# Substitutions in a minibinder against a bacterial RNA-binding protein

The target is a bacterial RNA-binding protein, or possibly one domain of it: MAEYSLGEALNEFLNKSRMKGDIQALRIDAVWENIMGKTVARYTDKLQIIGDKLIIATTVAPLKNELIYQREKIIQRVNEALGQKVIKEIIVK

The starting minibinder has 69 residues: SPAGNETPAQRAALNLIARLYGERFAKVGDPEDVPLLKDLKVVLERQPPSPEGRDALAAVEEAIRRLEQ

The two are predicted to dock like this:
Amino acid sequence: MAEYSLGEALNEFLNKSRMKGDIQALRIDAVWENIMGKTVARYTDKLQIIGDKLIIATTVAPLKNELIYQREKIIQRVNEALGQKVIKEIIVK
Amino acid sequence: SPAGNETPAQRAALNLIARLYGERFAKVGDPEDVPLLKDLKVVLERQPPSPEGRDALAAVEEAIRRLEQ
């Protein structure tokens, strides 16, 4: 029998919670800053998971370009931090 | 690394998330949430010891305690 990882448990907690939206926002904000660092997090105007897509909003054009360039690596890192394959795609606005 | 084999940095981030969940539920949770919090508690108890993990476990336990009142 496979044991739940902490990431899998947190994802299951999110999916079963009656406060799913509130909890999802807490989770992705913490993950984003941890992976990308405080500077990138500061210039990220909005983060949102809709389905299997991570929506990232920023008005800083060089940051947009970097996020698009590194999108596959970011998907990998975000999923690793969430402990499960949640995101398949990034949309930069 | 095989599935479920989290790095120290990943585990620290996951424990931060777990602590924030506990803190939020202690404030705005409902007795109906207790079974879900107890499931999370079991996983937190099984992980290797760390300061982040102890903080996460404490927050989840406090949420359970408050919601069972």

All structures and binding outcomes below are computed predictions, not measurements.

## Q10E + I17L

The Q10E + I17L mutant ranks lower than the starting design, which remains the baseline. In the binder's first helix, Q10 lies against target E80 and hydrogen-bonds to its backbone, while I17 contacts target L10 and R27. The mutant cannot be placed reliably on the target. Charge repulsion at position 10 and altered shape at position 17 are both plausible causes.

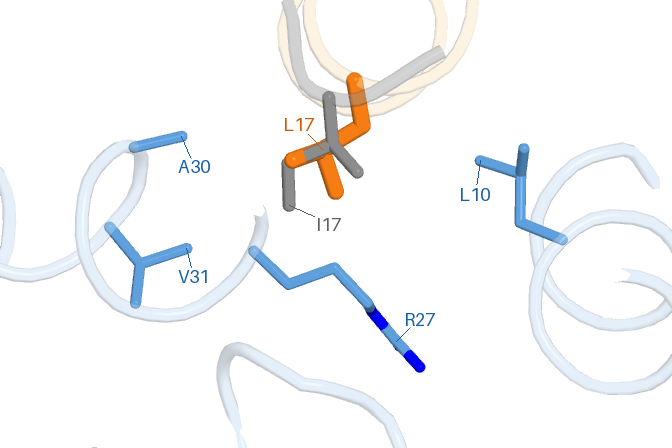
I17L is shown with the old side chain in gray, the new one in orange, and target L10, R27, A30 and V31 in blue. The close-ups each come from a single predicted structure, whose polar contacts are dashed; the description keeps to bonds found in a majority of the models.

## R24F

With R24F, predicted binding is improved. Binder R24, in helix 1, forms a salt bridge with target D22 and touches target L26. Phenylalanine gives up the charge pair but rests against target M19, D22 and L26, which suggests that nonpolar coverage is worth more here than the salt bridge. Among other gains, binder Y21 hydrogen-bonds to the backbone of target L10. R24F is carried forward.

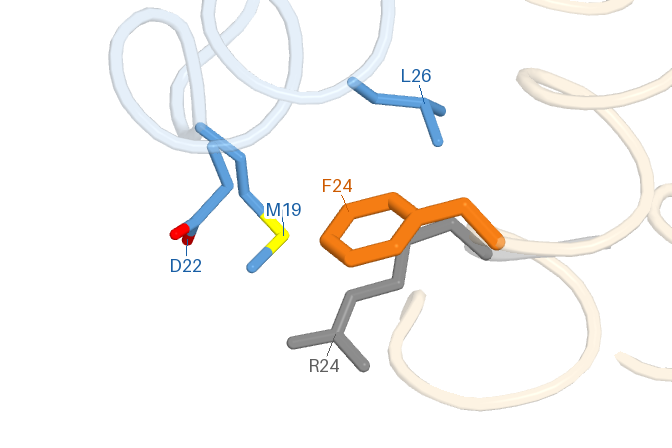
R24F is shown beside target M19, D22 and L26.

## I17T

I17T weakens the modelled interaction and is not kept. Isoleucine at this helix 1 position reaches target L10, R27 and V31, whereas threonine retains only the first two. Binder L14 also loses target L82, and binder D33 its packing against target R18. Threonine is branched like isoleucine but smaller and polar, so it probably fills this largely hydrophobic site less well.

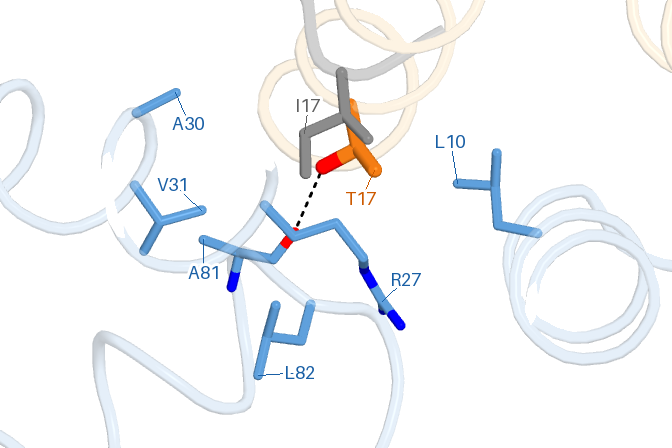
I17T appears among target L10, R27, A30, V31, A81 and L82.

## D30L

D30L is predicted to boost binding. In the loop between the binder's first two helices, D30 forms a salt bridge with target R18, and leucine packs against that arginine instead. Binder V28 also gains a backbone hydrogen bond to it. With binder E32 and D33 nearby, another acid may be less useful than a nonpolar partner for the arginine's long side chain. The baseline now carries R24F + D30L.

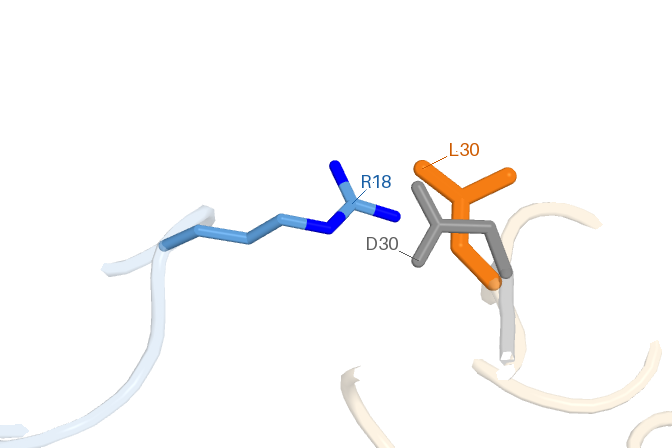
D30L is shown next to target R18.

## Q10E + L20V

Predicted binding is reduced for Q10E + L20V, and the baseline stands. Binder E10 still touches target E80, but now brings a negative charge close to another. Further along helix 1, L20 only grazes target L26 and A30, while valine settles against target L26. Repulsion is a reasonable explanation, although the effects of the two substitutions cannot be separated.

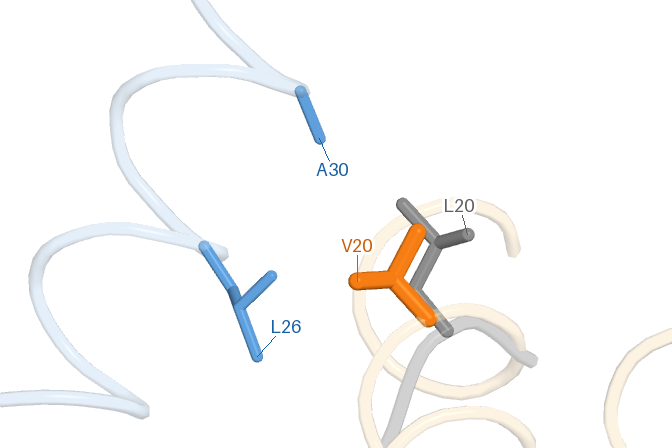
L20V is drawn with target L26 and A30.

## L14Y

L14Y makes the modelled interaction much weaker, so the baseline is unchanged. Binder L14, in helix 1, contacts target L6, G7, L10 and L82. Tyrosine keeps all but the last, and binder Y21 loses its hydrogen bond to the backbone of target L10. The larger ring may shift how the helix sits, at a cost that new contacts with target S5 and A30 do not offset.

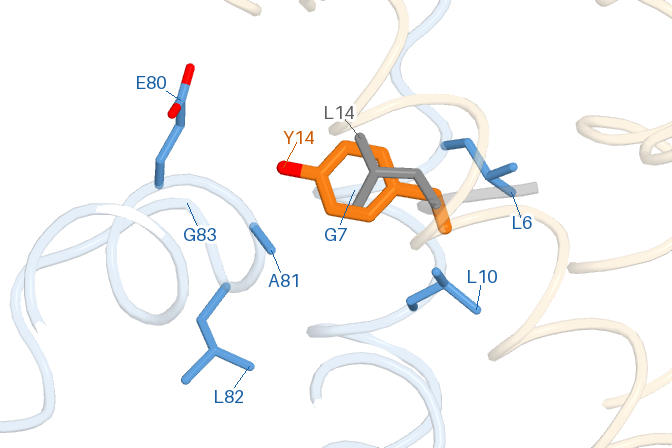
L14Y is shown with target L6, G7, L10 and E80 through G83.

## Q10K + F25L

By the model, Q10K + F25L is far less likely to bind, and neither substitution is retained. In the baseline, binder Q10 touches target E80, and binder F25 sits on a hydrophobic patch of target F13, M19 and I23. No dependable arrangement emerges for the mutant. Lysine could in principle complement the target's glutamate, so losing the aromatic ring is a tempting explanation, but the pair does not establish it.

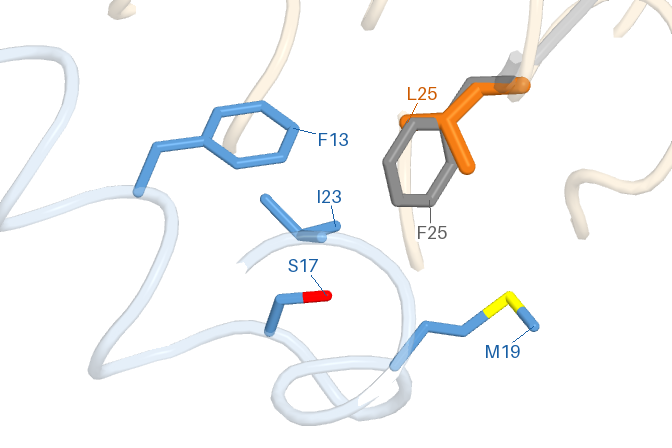
F25L is overlaid on the earlier design's pose, with target F13, S17, M19 and I23.

## L16K

L16K leaves predicted binding essentially unchanged and is not adopted. Binder L16 just brushes target A30 from helix 1, and lysine finds no lasting partner. Elsewhere, binder E6 gains hydrogen bonds to target S5, L6 and G7, while binder L44 loses target L6. Position 16 seems peripheral enough to accept a charge, presumably by leaving it in solvent.

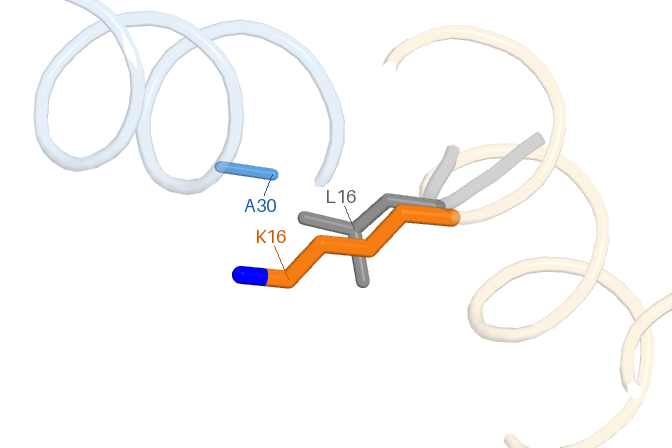
L16K appears beside target A30.

## F24Y

The F24Y mutant ranks far lower, and phenylalanine stays. Tyrosine preserves the contacts with target M19, D22 and L26 and adds a hydrogen bond to the aspartate. However, binder Y21 loses both its hydrogen bond to the backbone of target L10 and its packing against target R27. Satisfying the new hydroxyl may pull helix 1 out of its preferred position, so an extra hydrogen bond need not be a net gain.

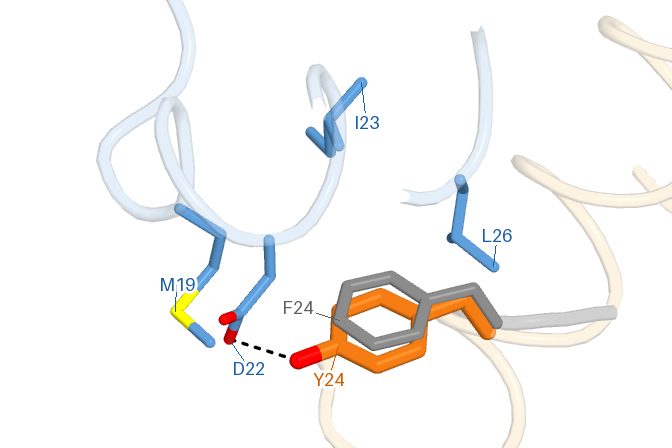
F24Y is shown with target M19, D22, I23 and L26.

## S1E + E32D

S1E + E32D is predicted to diminish binding sharply and is set aside. The binder's N-terminal S1 has only a glancing contact with target S5, whereas E32, in helix 2, packs against target R18 and forms a salt bridge with it. Neither replacement holds a stable contact. Aspartate keeps the charge but is one methylene shorter, so insufficient reach is a likely factor, though S1E may contribute.

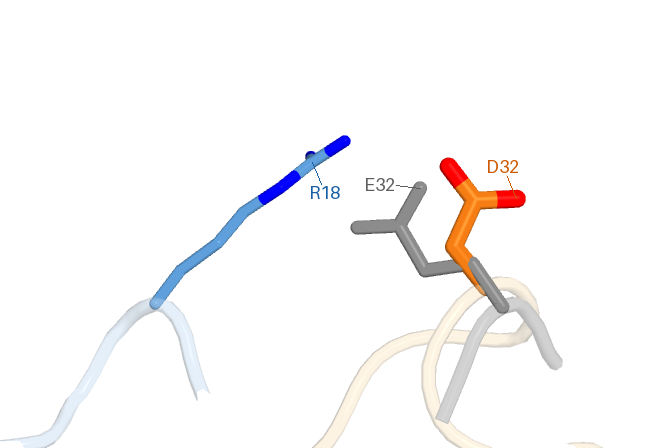
E32D is drawn next to target R18.

## Q10E + F25M

For Q10E + F25M, predicted binding is greatly reduced, leaving the baseline in place. The complex is too uncertain to show what becomes of binder Q10's contact with target E80, or binder F25's with target F13, M19 and I23. Flexible methionine may be a poor substitute for a flat ring, and glutamate may add repulsion.

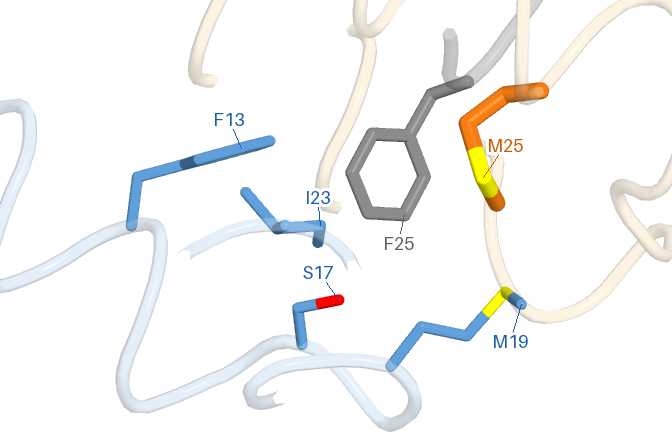
F25M appears with target F13, S17, M19 and I23.

## A18Y + F24Y

The modelled interaction gets much weaker with A18Y + F24Y, which is not carried forward. Binder A18, in helix 1, lightly touches target L6 and L10, and binder F24 covers target M19, D22 and L26. The mutant has no well-defined placement. F24Y is already strongly unfavorable alone, so any further penalty from crowding at position 18 remains conjecture.

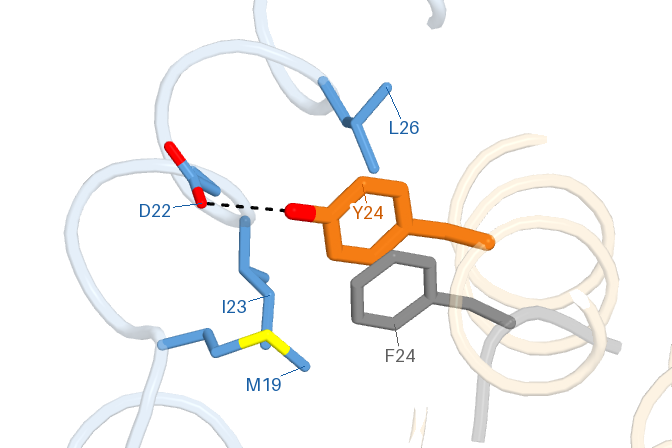
The F24Y substitution of this pair is shown with target M19, D22, I23 and L26.

## V43I

V43I ranks far below the baseline and is dropped. From helix 2, binder V43 contacts target L6 and A9. Isoleucine keeps only the alanine, and neighboring binder L44 also loses target L6. Although the substitution is conservative, the site appears to have little room, and one added carbon may push this part of the helix away.

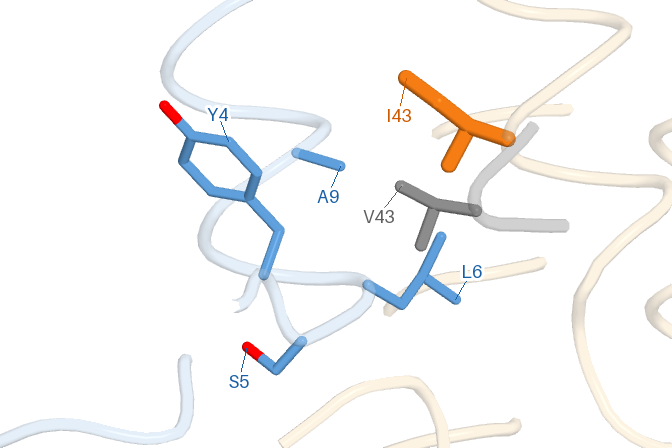
V43I is shown near target Y4, S5, L6 and A9.

## A13L + L14Y

The modelled interaction gets stronger with A13L + L14Y. Binder A13 touches target A81, whereas leucine reaches target A30, V31 and N34. Binder Y14 keeps its predecessor's contacts with target L6, G7 and L10, and trades target L82 for a hydrogen bond to the backbone of target A81. Binder E6 gains hydrogen bonds to target S5 and G7, while binder I17 loses target R27.

L14Y alone ranks far lower against the same baseline, so A13L makes the difference when tyrosine is present, perhaps by seating the helix where the ring fits. A13L is not tested alone. Both substitutions join R24F + D30L in the baseline.

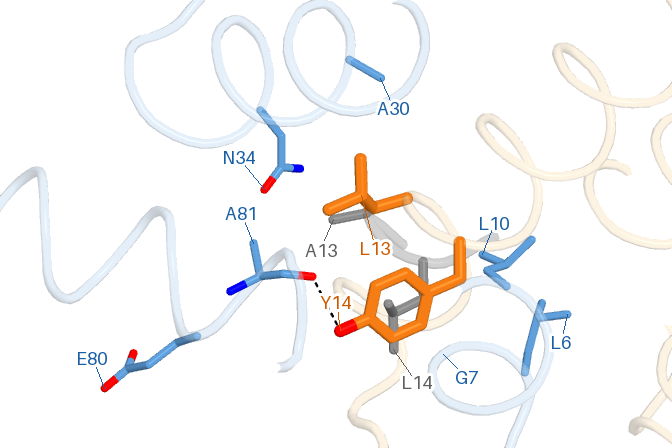
A13L and L14Y are shown with target L6, G7, L10, A30, N34, E80 and A81.

## L36D + V43H

L36D + V43H is much less likely to bind, according to the model, and is not kept. In helix 2, binder L36 lies against target F13, K16 and S17, and binder V43 against target L6 and A9. Neither new residue maintains a contact, and the binder adopts a different pose. A charge and a bulky polar ring together probably disrupt the helix's hydrophobic face.

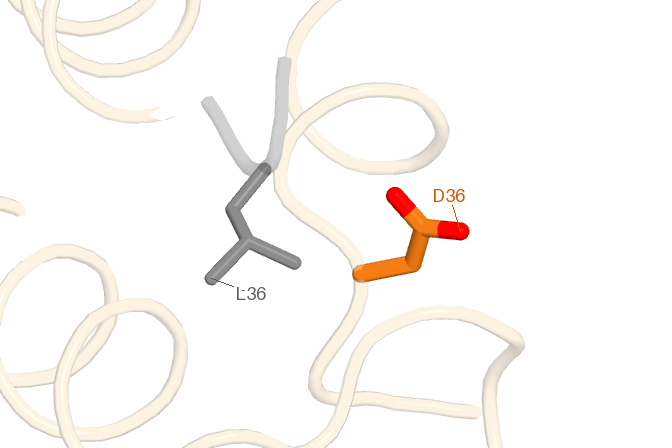
L36D is shown with the old binder superimposed on the new pose.

## L37F

Predicted binding falls steeply with L37F, so leucine remains. Binder L37 contacts target F13 from helix 2, and the mutant yields no trustworthy complex. Because binder Y21, F25, L36 and L40 also surround that target ring, there may be no space for a larger, more rigid side chain.

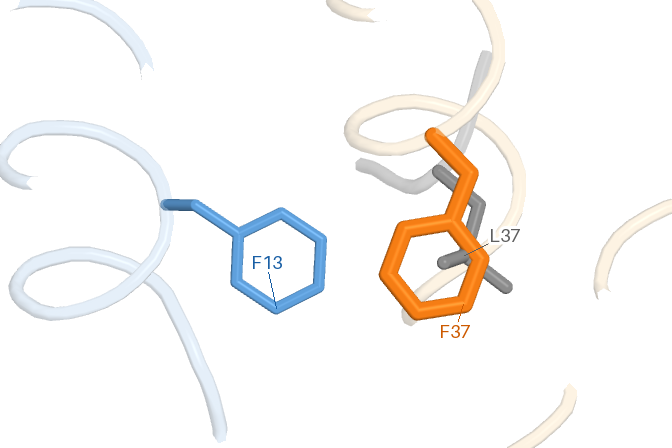
L37F is overlaid on the earlier design's pose beside target F13.

## E32D + L36R

E32D + L36R ranks much lower, and the baseline holds. Shortening binder E32 again removes its packing and salt bridge with target R18. Binder R36 keeps leucine's contacts with target F13 and K16 but loses target S17, and it brings positive charge to an already basic stretch. Binder Y21 and D33 lose contacts too. Either substitution could account for the decline.

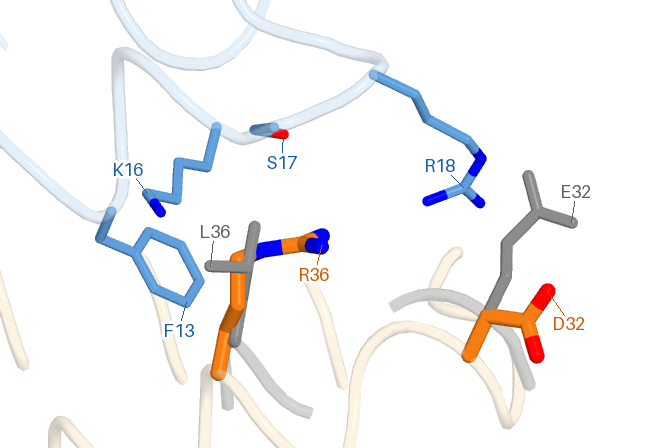
E32D and L36R appear with target F13, K16, S17 and R18.

## V28A

With V28A, predicted binding is about the same, and the baseline keeps valine. Binder V28, late in helix 1, touches target M19 and uses its own backbone to hydrogen-bond to target R18. Alanine loses the former contact but preserves the bond, while contacts elsewhere are both gained and lost. The valine side chain therefore seems to contribute little.

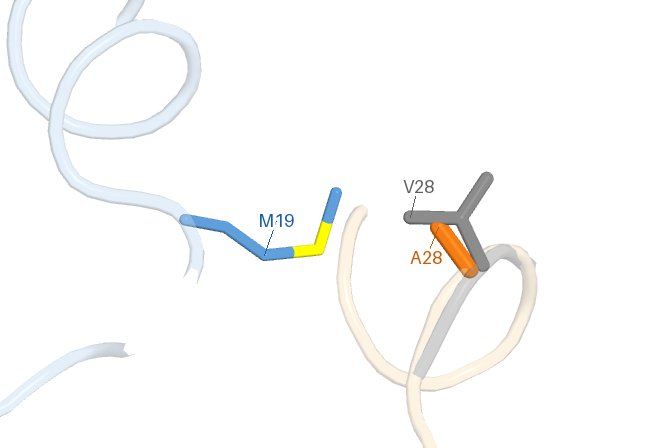
V28A is drawn beside target M19.

## S1R + V43G

S1R + V43G is predicted to diminish binding and is not adopted. Binder S1 skims target S5 and E8, whereas arginine forms a salt bridge with target E3. Glycine at binder position 43 retains only faint contact with target L6 and A9, and binder Y21 and L40 also lose contacts. Lost packing and glycine's low helix propensity may outweigh the new charge pair, although neither substitution is isolated.

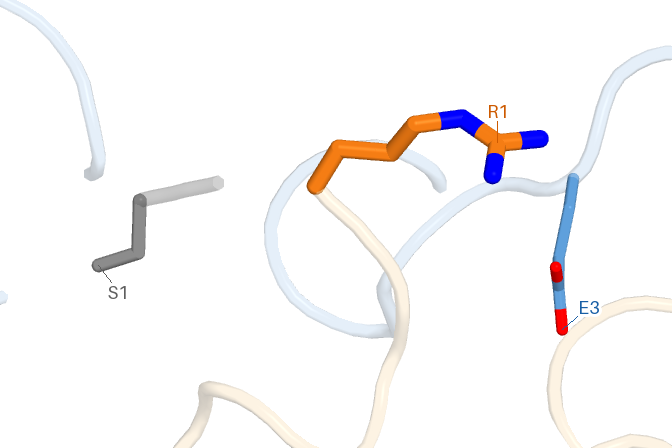
S1R is shown with target E3, with the old binder superimposed on the new pose.

## A13L + L14Y + R24F + D30L

The best design overall combines these four substitutions, ranks far higher than the start and has a confidently predicted interface.

Its sequence is: SPAGNETPAQRALYNLIARLYGEFFAKVGLPEDVPLLKDLKVVLERQPPSPEGRDALAAVEEAIRRLEQ

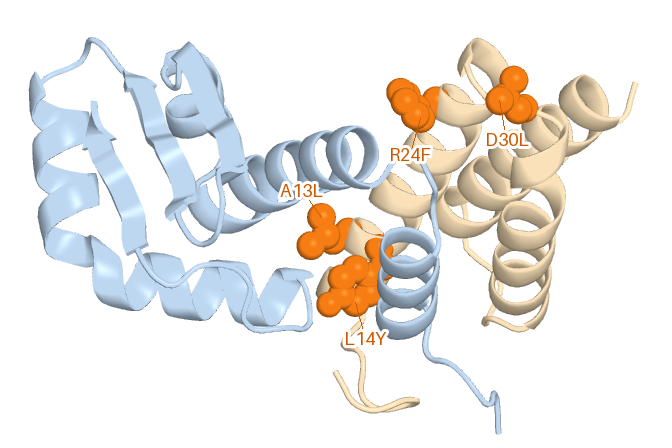
The whole complex is shown with the target in pale blue, the binder in pale orange and the side chains that differ from the start as orange spheres.

The predictions favor a binder whose two contacting helices cover the hydrophobic surface around target L6, L10, F13, M19 and I23. On binder helix 1, this means leucine at 13 together with tyrosine at 14, isoleucine at 17, and aromatic rings at 21, 24 and 25. Phenylalanine is preferred to arginine or tyrosine at 24, while support for F25 comes from its contacts and from paired substitutions only. Several lower-ranking mutants lose the hydrogen bond from binder Y21 to the backbone of target L10, suggesting that it is worth preserving.

On binder helix 2, the model favors closely fitting aliphatic side chains: leucines at 36, 37 and 40 around target F13, and valine at 43 against target L6 and A9. Target R18 is best served by a mixture of nonpolar packing from binder L30, salt bridges from binder E32 and D33, and a backbone hydrogen bond from position 28. The binder tolerates lysine at 16 and alanine at 28.

The predictions argue against extra bulk at binder positions 37 and 43, a small polar residue at 17, a hydroxyl on the ring at 24, and tyrosine at 14 without leucine at 13. Less certainly, because these changes occur only in pairs, they also disfavor charge at 10 or 36 and a shorter acid at 32. Overall, well-fitted nonpolar packing tends to do more for predicted binding to this target than an added hydrogen bond or salt bridge.